A site made of helix and surface loops poses an awkward chemical problem: its hydrophobic side chains lie among charged and polar ones, so a binder must cover the former without stranding the latter. Here that site belongs to a glutathione-specific gamma-glutamylcyclotransferase from Hyphomicrobiaceae, and the binder is a nanobody. Every structure and binding outcome below is predicted by computation, and none has been measured.

Target sequence: MDLWIFGYGSLMWRPGFVFEESSRALLEGAHRELCCYSFIHRGTKSVPGLVLGLDKGGQCEGMAFRVPRRLDLDTRHYLKRRENMNNVYTAVKRPVKLLDGSGRTVLALSFLMGRHHRQYTGLLPLETQASIVRRSVGRAGPNIDYVVNTVQHLRRLGVHDARLEPLMAMLGHSVTKDCMLGGECAPARKGPAFDVARPLG

Starting nanobody: QVQLQESGGGLVQAGGSLRLSCKASGIKVEDLNTTWYRQAPGKERELVALIIGEMPLVTVDSVKGRFTISRDNVQNTVYLEMNNLKPEDTAVYYCNARDFESGGDYWGQGTQVTVSS

Residues are numbered sequentially along each chain, with no antibody scheme. Each variant is compared with the template, the best design so far. The first template is the starting nanobody, which cannot be placed reliably on the target.

## L50P

L50P, in CDR2, is predicted to be deleterious. Neither design docks convincingly, so contacts cannot explain the difference. Proline removes a backbone NH and may disturb the strand leading into the loop. L50 stays.

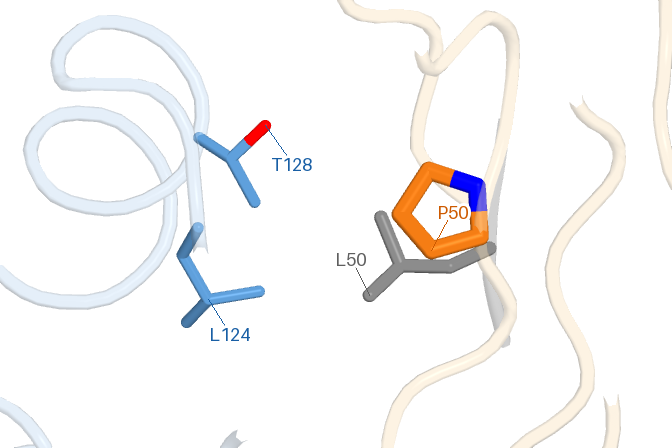
L50P beside target L124 and T128, with the old side chain gray, the new one orange and target residues blue. These views use one predicted model apiece and draw its polar contacts as dashes; only those that persist from model to model count as bonds in the text.

## M55E

M55E, also in CDR2, gives a poorer predicted binder. A flexible hydrophobic side chain becomes a carboxylate, which is costly to bury, but with both placements uncertain that is only a possible cause. The template keeps M55.

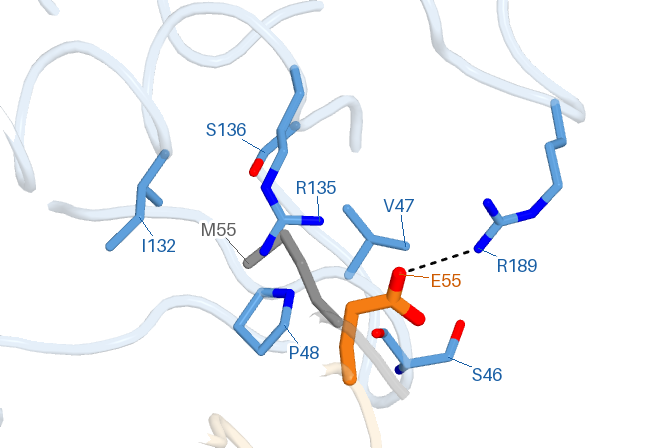
M55E with target residues including V47, P48, I132 and R135.

## E101V

E101V, in CDR3, is predicted to be neutral. Trading the acid for a small branched hydrocarbon leaves the docking unresolved, and the edit is not retained.

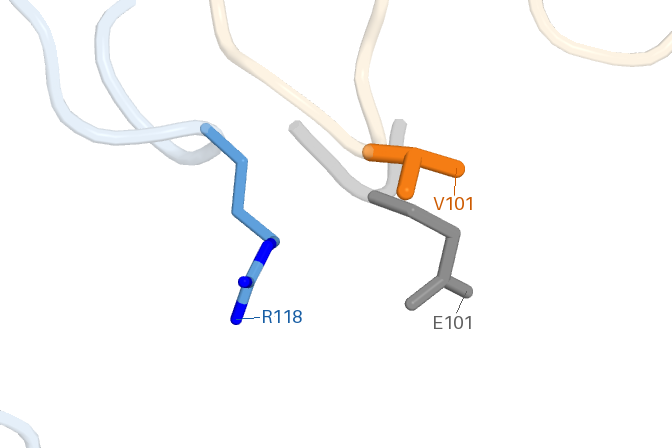
E101V near target R118.

## L57T

L57T, in CDR2, is predicted to be deleterious. Threonine is shorter and more polar than leucine, but there is no trustworthy interface in which to judge either. The template is unchanged.

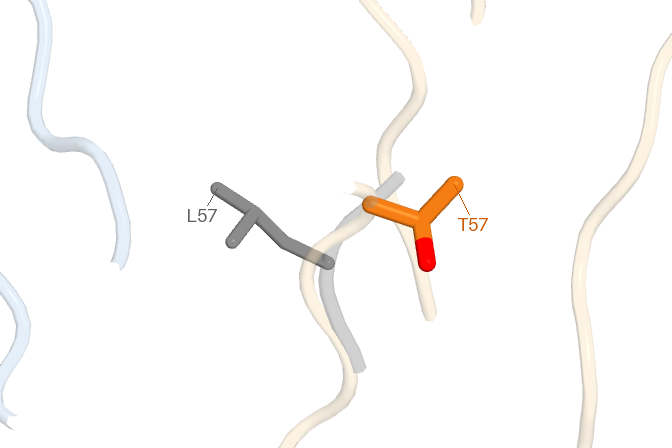
L57T, with the old binder superimposed on the new pose.

## L57Y

L57Y yields a better predicted binder and becomes the template. The nanobody now takes up a defined position, with Y57 lying against S131 and I132 on a target helix. The ring plausibly offers a broader face than leucine or threonine, while its hydroxyl tolerates the polar surroundings.

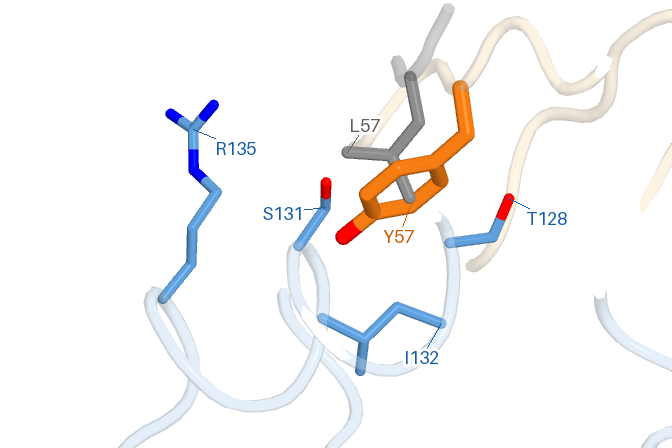
L57Y beside target T128, S131, I132 and R135.

## Y57W

Y57W is predicted to be strongly deleterious. The defined docking that tyrosine supported at target S131 and I132 disappears. Aromatic character alone is evidently insufficient, and the indole may be too wide or wrongly shaped. Y57 stays.

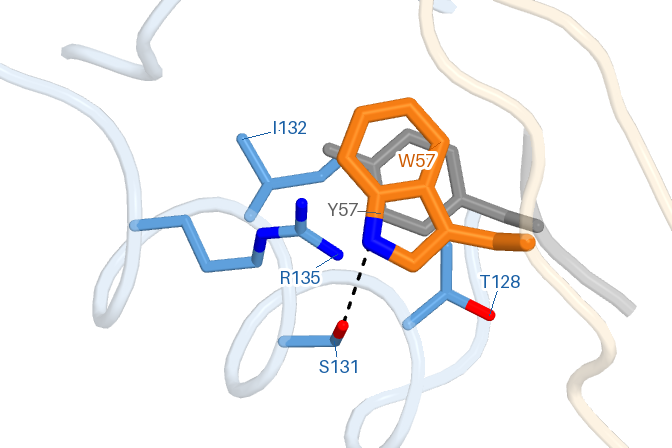
Y57W beside target T128, S131, I132 and R135.

## E54G

E54G, in CDR2, makes a poorer predicted binder. The main-chain hydrogen bond to the backbone of target S46 survives, but the glutamate's packing against that serine goes. Glycine may also loosen the loop that presents the bond. E54 is kept.

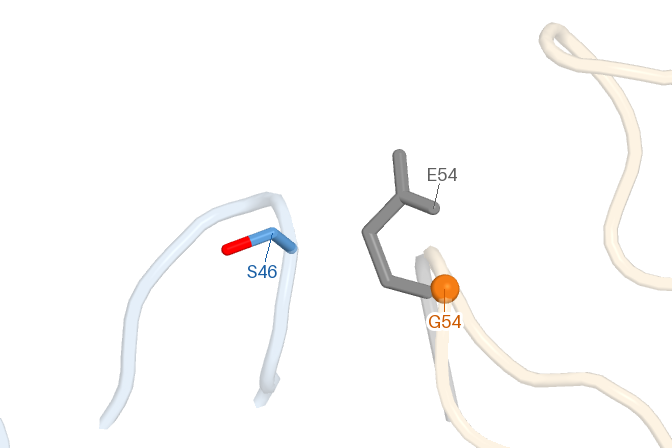
E54G next to target S46.

## G53L/T59L

The CDR2 pair G53L/T59L is predicted to be strongly deleterious, and the variant loses any reliable placement. In the template, G53 skims target K45, S46 and P48, while T59 rests against target T128. Leucine could crowd either spot, so the blame cannot be assigned. Both edits are dropped.

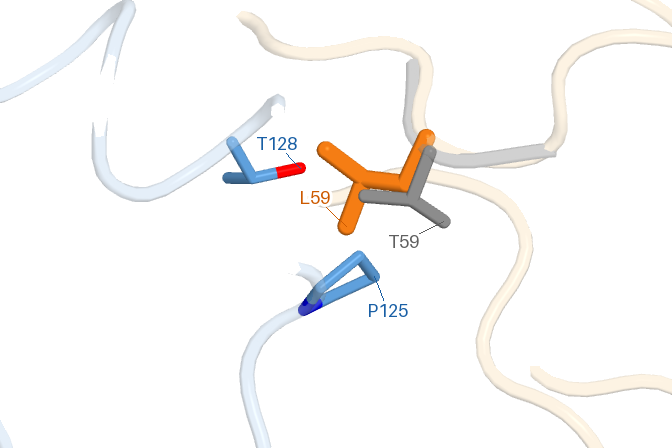
T59L near target P125 and T128, with the variant superimposed on the earlier design's pose.

## M55N

M55N gives a much poorer predicted binder. M55 nestles against target V47 and R135, whereas the asparagine variant has no dependable docking. A long nonpolar side chain probably suits the valine and the arginine's aliphatic stem, which would also fit the earlier glutamate result. M55 remains.

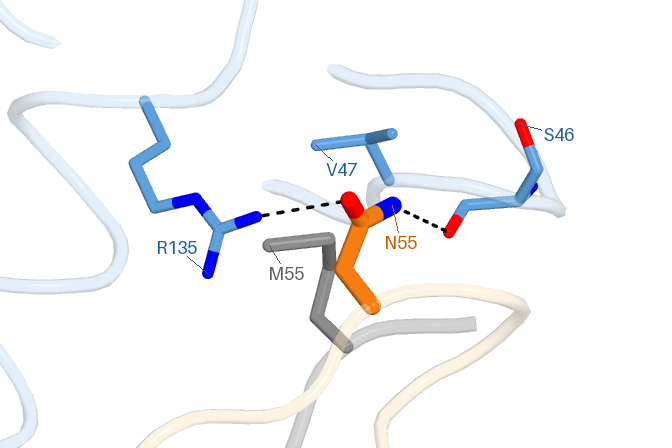
M55N with target S46, V47 and R135.

## D99S/S102T

D99S/S102T, in CDR3, is predicted to be beneficial, and both edits enter the template. S99 only grazes target R118, as the aspartate did, and T102 brushes target H116 and R118 where serine had no consistent partner. Such light contacts explain little. Loop conformation may matter, and neither edit can be credited alone.

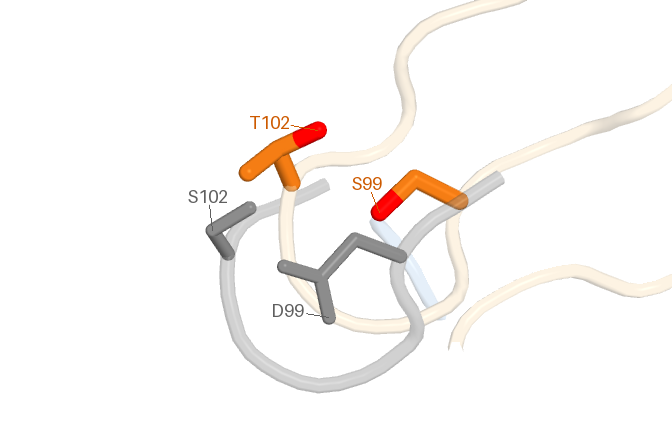
The binder side chains changed in D99S/S102T.

## V58D

V58D, in CDR2, is predicted to be deleterious. Neither residue engages the target consistently, so contacts offer no explanation. Aspartate may be a worse local support for the neighboring binder residues Y57 and T59. V58 stays.

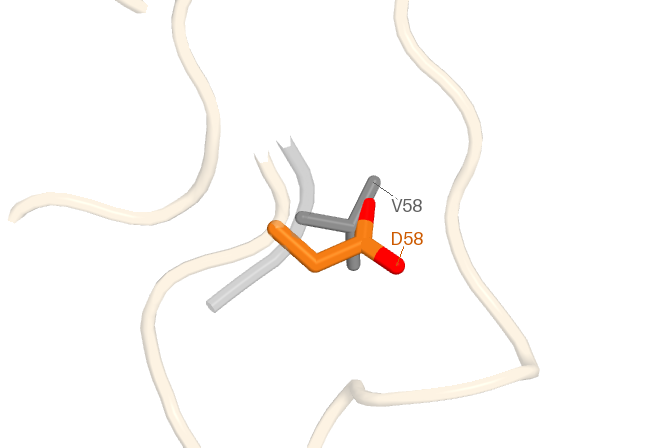
The binder side chain changed in V58D.

## G103K

G103K, in CDR3, produces a poorer predicted binder. Glycine passes lightly over target H116, H117 and R118, while lysine leans on H116 alone. That firmer contact may be outweighed by positive charge near the arginine, or by losing glycine's backbone freedom. G103 is retained.

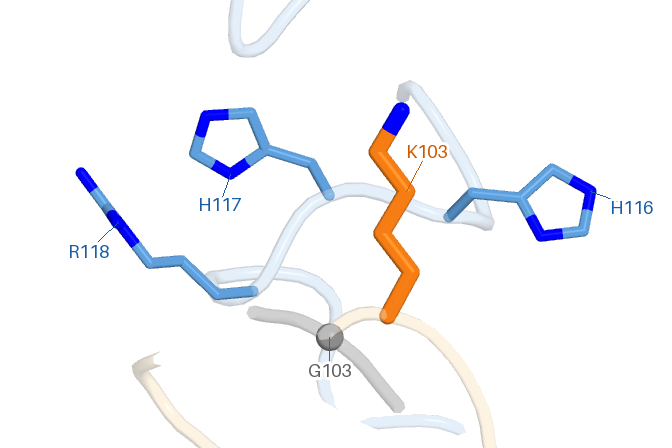
G103K beside target H116, H117 and R118.

## L50I/Y57R

L50I/Y57R is predicted to be strongly deleterious. L50 sits against target T128, but I50 only brushes L124 and T128. R57 forms a salt bridge with target E127, hydrogen-bonds to S131 and lies along T128 and S131, giving up tyrosine's contact with I132.

Elsewhere, binder N33 gains a hydrogen bond to target Y37, M55 reaches target I132 and F100 meets target F39, while T59 leaves target T128. The new polar bonds look attractive, but exposed ones often repay little of their desolvation cost, and the fit along the helix may suffer. The edits cannot be separated, and neither is kept.

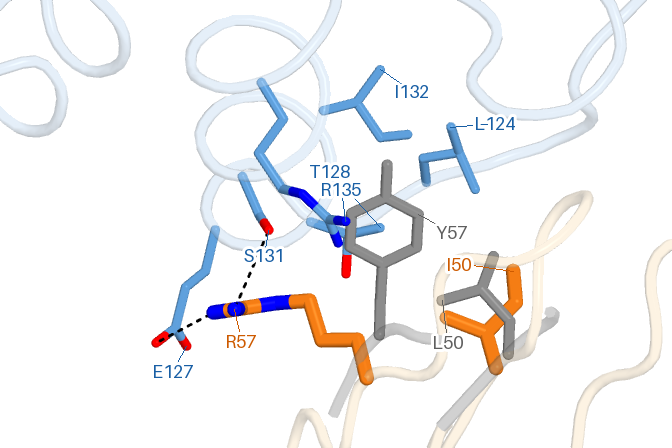
L50I/Y57R with target L124, E127, T128, S131, I132 and R135.

## F100L

F100L, in CDR3, is predicted to be beneficial and joins the template. Phenylalanine makes only glancing contact with target R118, whereas L100 reaches it through a backbone hydrogen bond. The smaller, still hydrophobic side chain may let the loop settle closer.

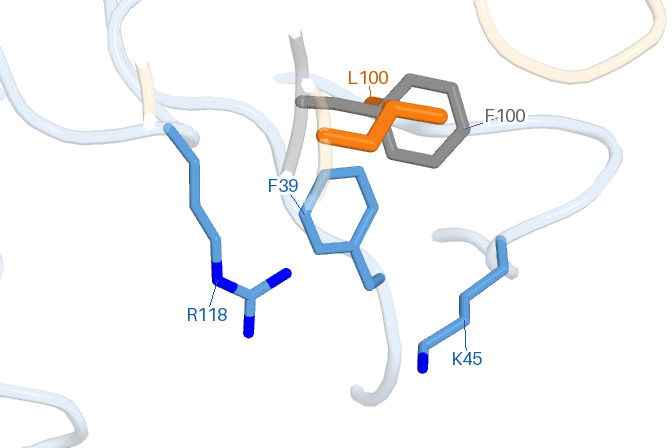
F100L near target F39, K45 and R118.

## N33A

N33A, in CDR1, gives a better predicted binder and is carried forward. Asparagine hardly engages target Y37, but the alanine methyl sits against it. Binder L100 now meets Y37 too, and R98 gains contact with target Y120, although I52 loses target I132. Removing the amide seems to let a compact nonpolar cluster close around Y37.

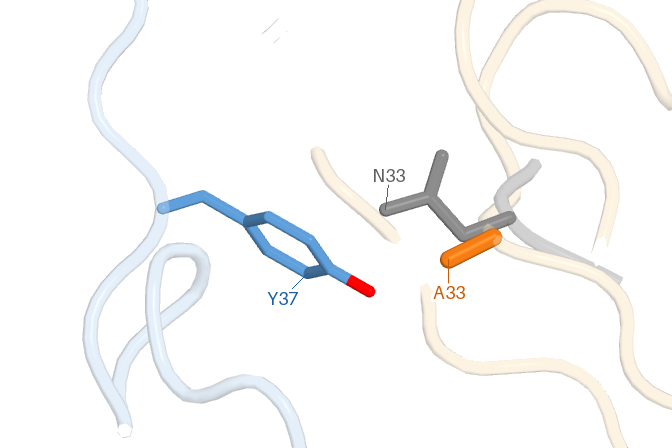
N33A beside target Y37.

## E54G/R98K

E54G/R98K, spanning CDR2 and CDR3, is predicted to be deleterious. G54 again keeps the backbone bond to target S46 without the packing. R98 lies across target Y120 and G122, whereas K98 turns toward R118 and hydrogen-bonds to the H117 backbone.

Binder Y57 picks up target R135, but L100 leaves target Y37, and T59 loses its contact with target E127 and its hydrogen bond to T128. Since E54G was already unfavorable alone, the lysine's share is unknown. The template stands.

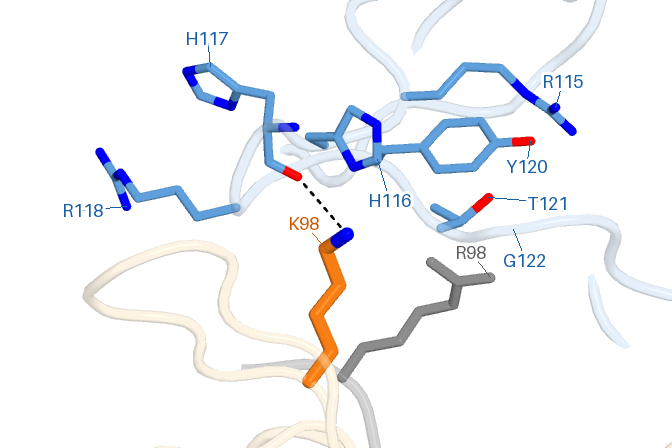
R98K with the target segment R115 to G122, including H117, R118 and Y120.

## L100F

L100F makes a poorer predicted binder. The ring adds target F39 to leucine's contact with Y37, and binder I52 regains target I132. However, T59 again loses target E127 and the hydrogen bond to T128. Extra bulk in CDR3 may shift the whole nanobody at the expense of CDR2. L100 stays.

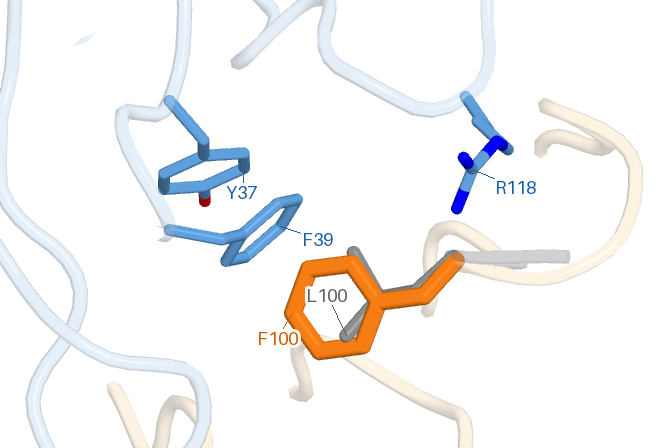
L100F with target Y37, F39 and R118.

## L100S

L100S is predicted to be strongly deleterious and is not kept. Serine abandons target Y37 for H117 and R118. Binder I52 gains target F39, but framework L47 comes off target P125, and T59 loses the same E127 contact and T128 hydrogen bond. Serine is probably too small and polar to cover Y37, leaving leucine the best fit of the residues tried here.

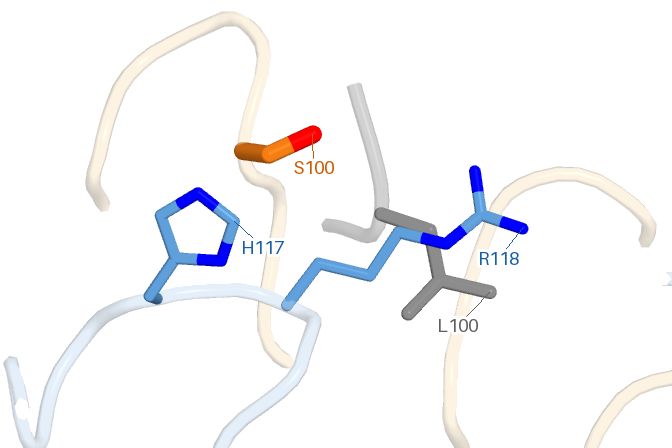
L100S near target H117 and R118, with the old binder superimposed on the new pose.

## What the target wants

The best design carries N33A/L57Y/D99S/F100L/S102T. It is a far better predicted binder than the start, with a confidently modelled interface.

Final nanobody: QVQLQESGGGLVQAGGSLRLSCKASGIKVEDLATTWYRQAPGKERELVALIIGEMPYVTVDSVKGRFTISRDNVQNTVYLEMNNLKPEDTAVYYCNARSLETGGDYWGQGTQVTVSS

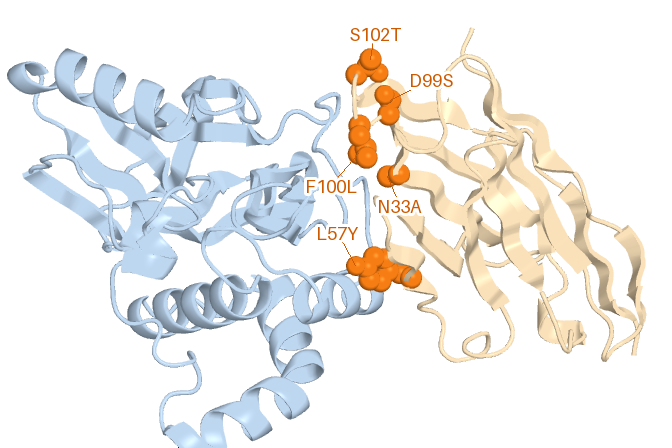
The final complex, with the target pale blue, the binder pale orange and side chains that differ from the start as orange spheres.

The predictions favor modest nonpolar side chains around target Y37: alanine at binder position 33 and leucine at 100, alongside I52, which also contacts target P48. Along the target helix, they favor tyrosine at 57 against S131 and I132, and methionine at 55 between R135 and the loop residue V47. Binder E54 pairs with the backbone of target S46 and does better than glycine.

Binder T59 lies against target E127 and hydrogen-bonds to T128, R98 covers target Y120 and G122, and framework L47 meets target P125. These complete the modelled interface, though none was edited alone. S99 and T102 are supported only as a pair.

The predictions argue against glutamate or asparagine at 55, threonine or tryptophan at 57, and phenylalanine or serine at 100, as well as proline at 50, aspartate at 58 and lysine at 103. They favor side chains sized to preserve the fit across the whole site, since an added salt bridge or aromatic contact can come with losses elsewhere.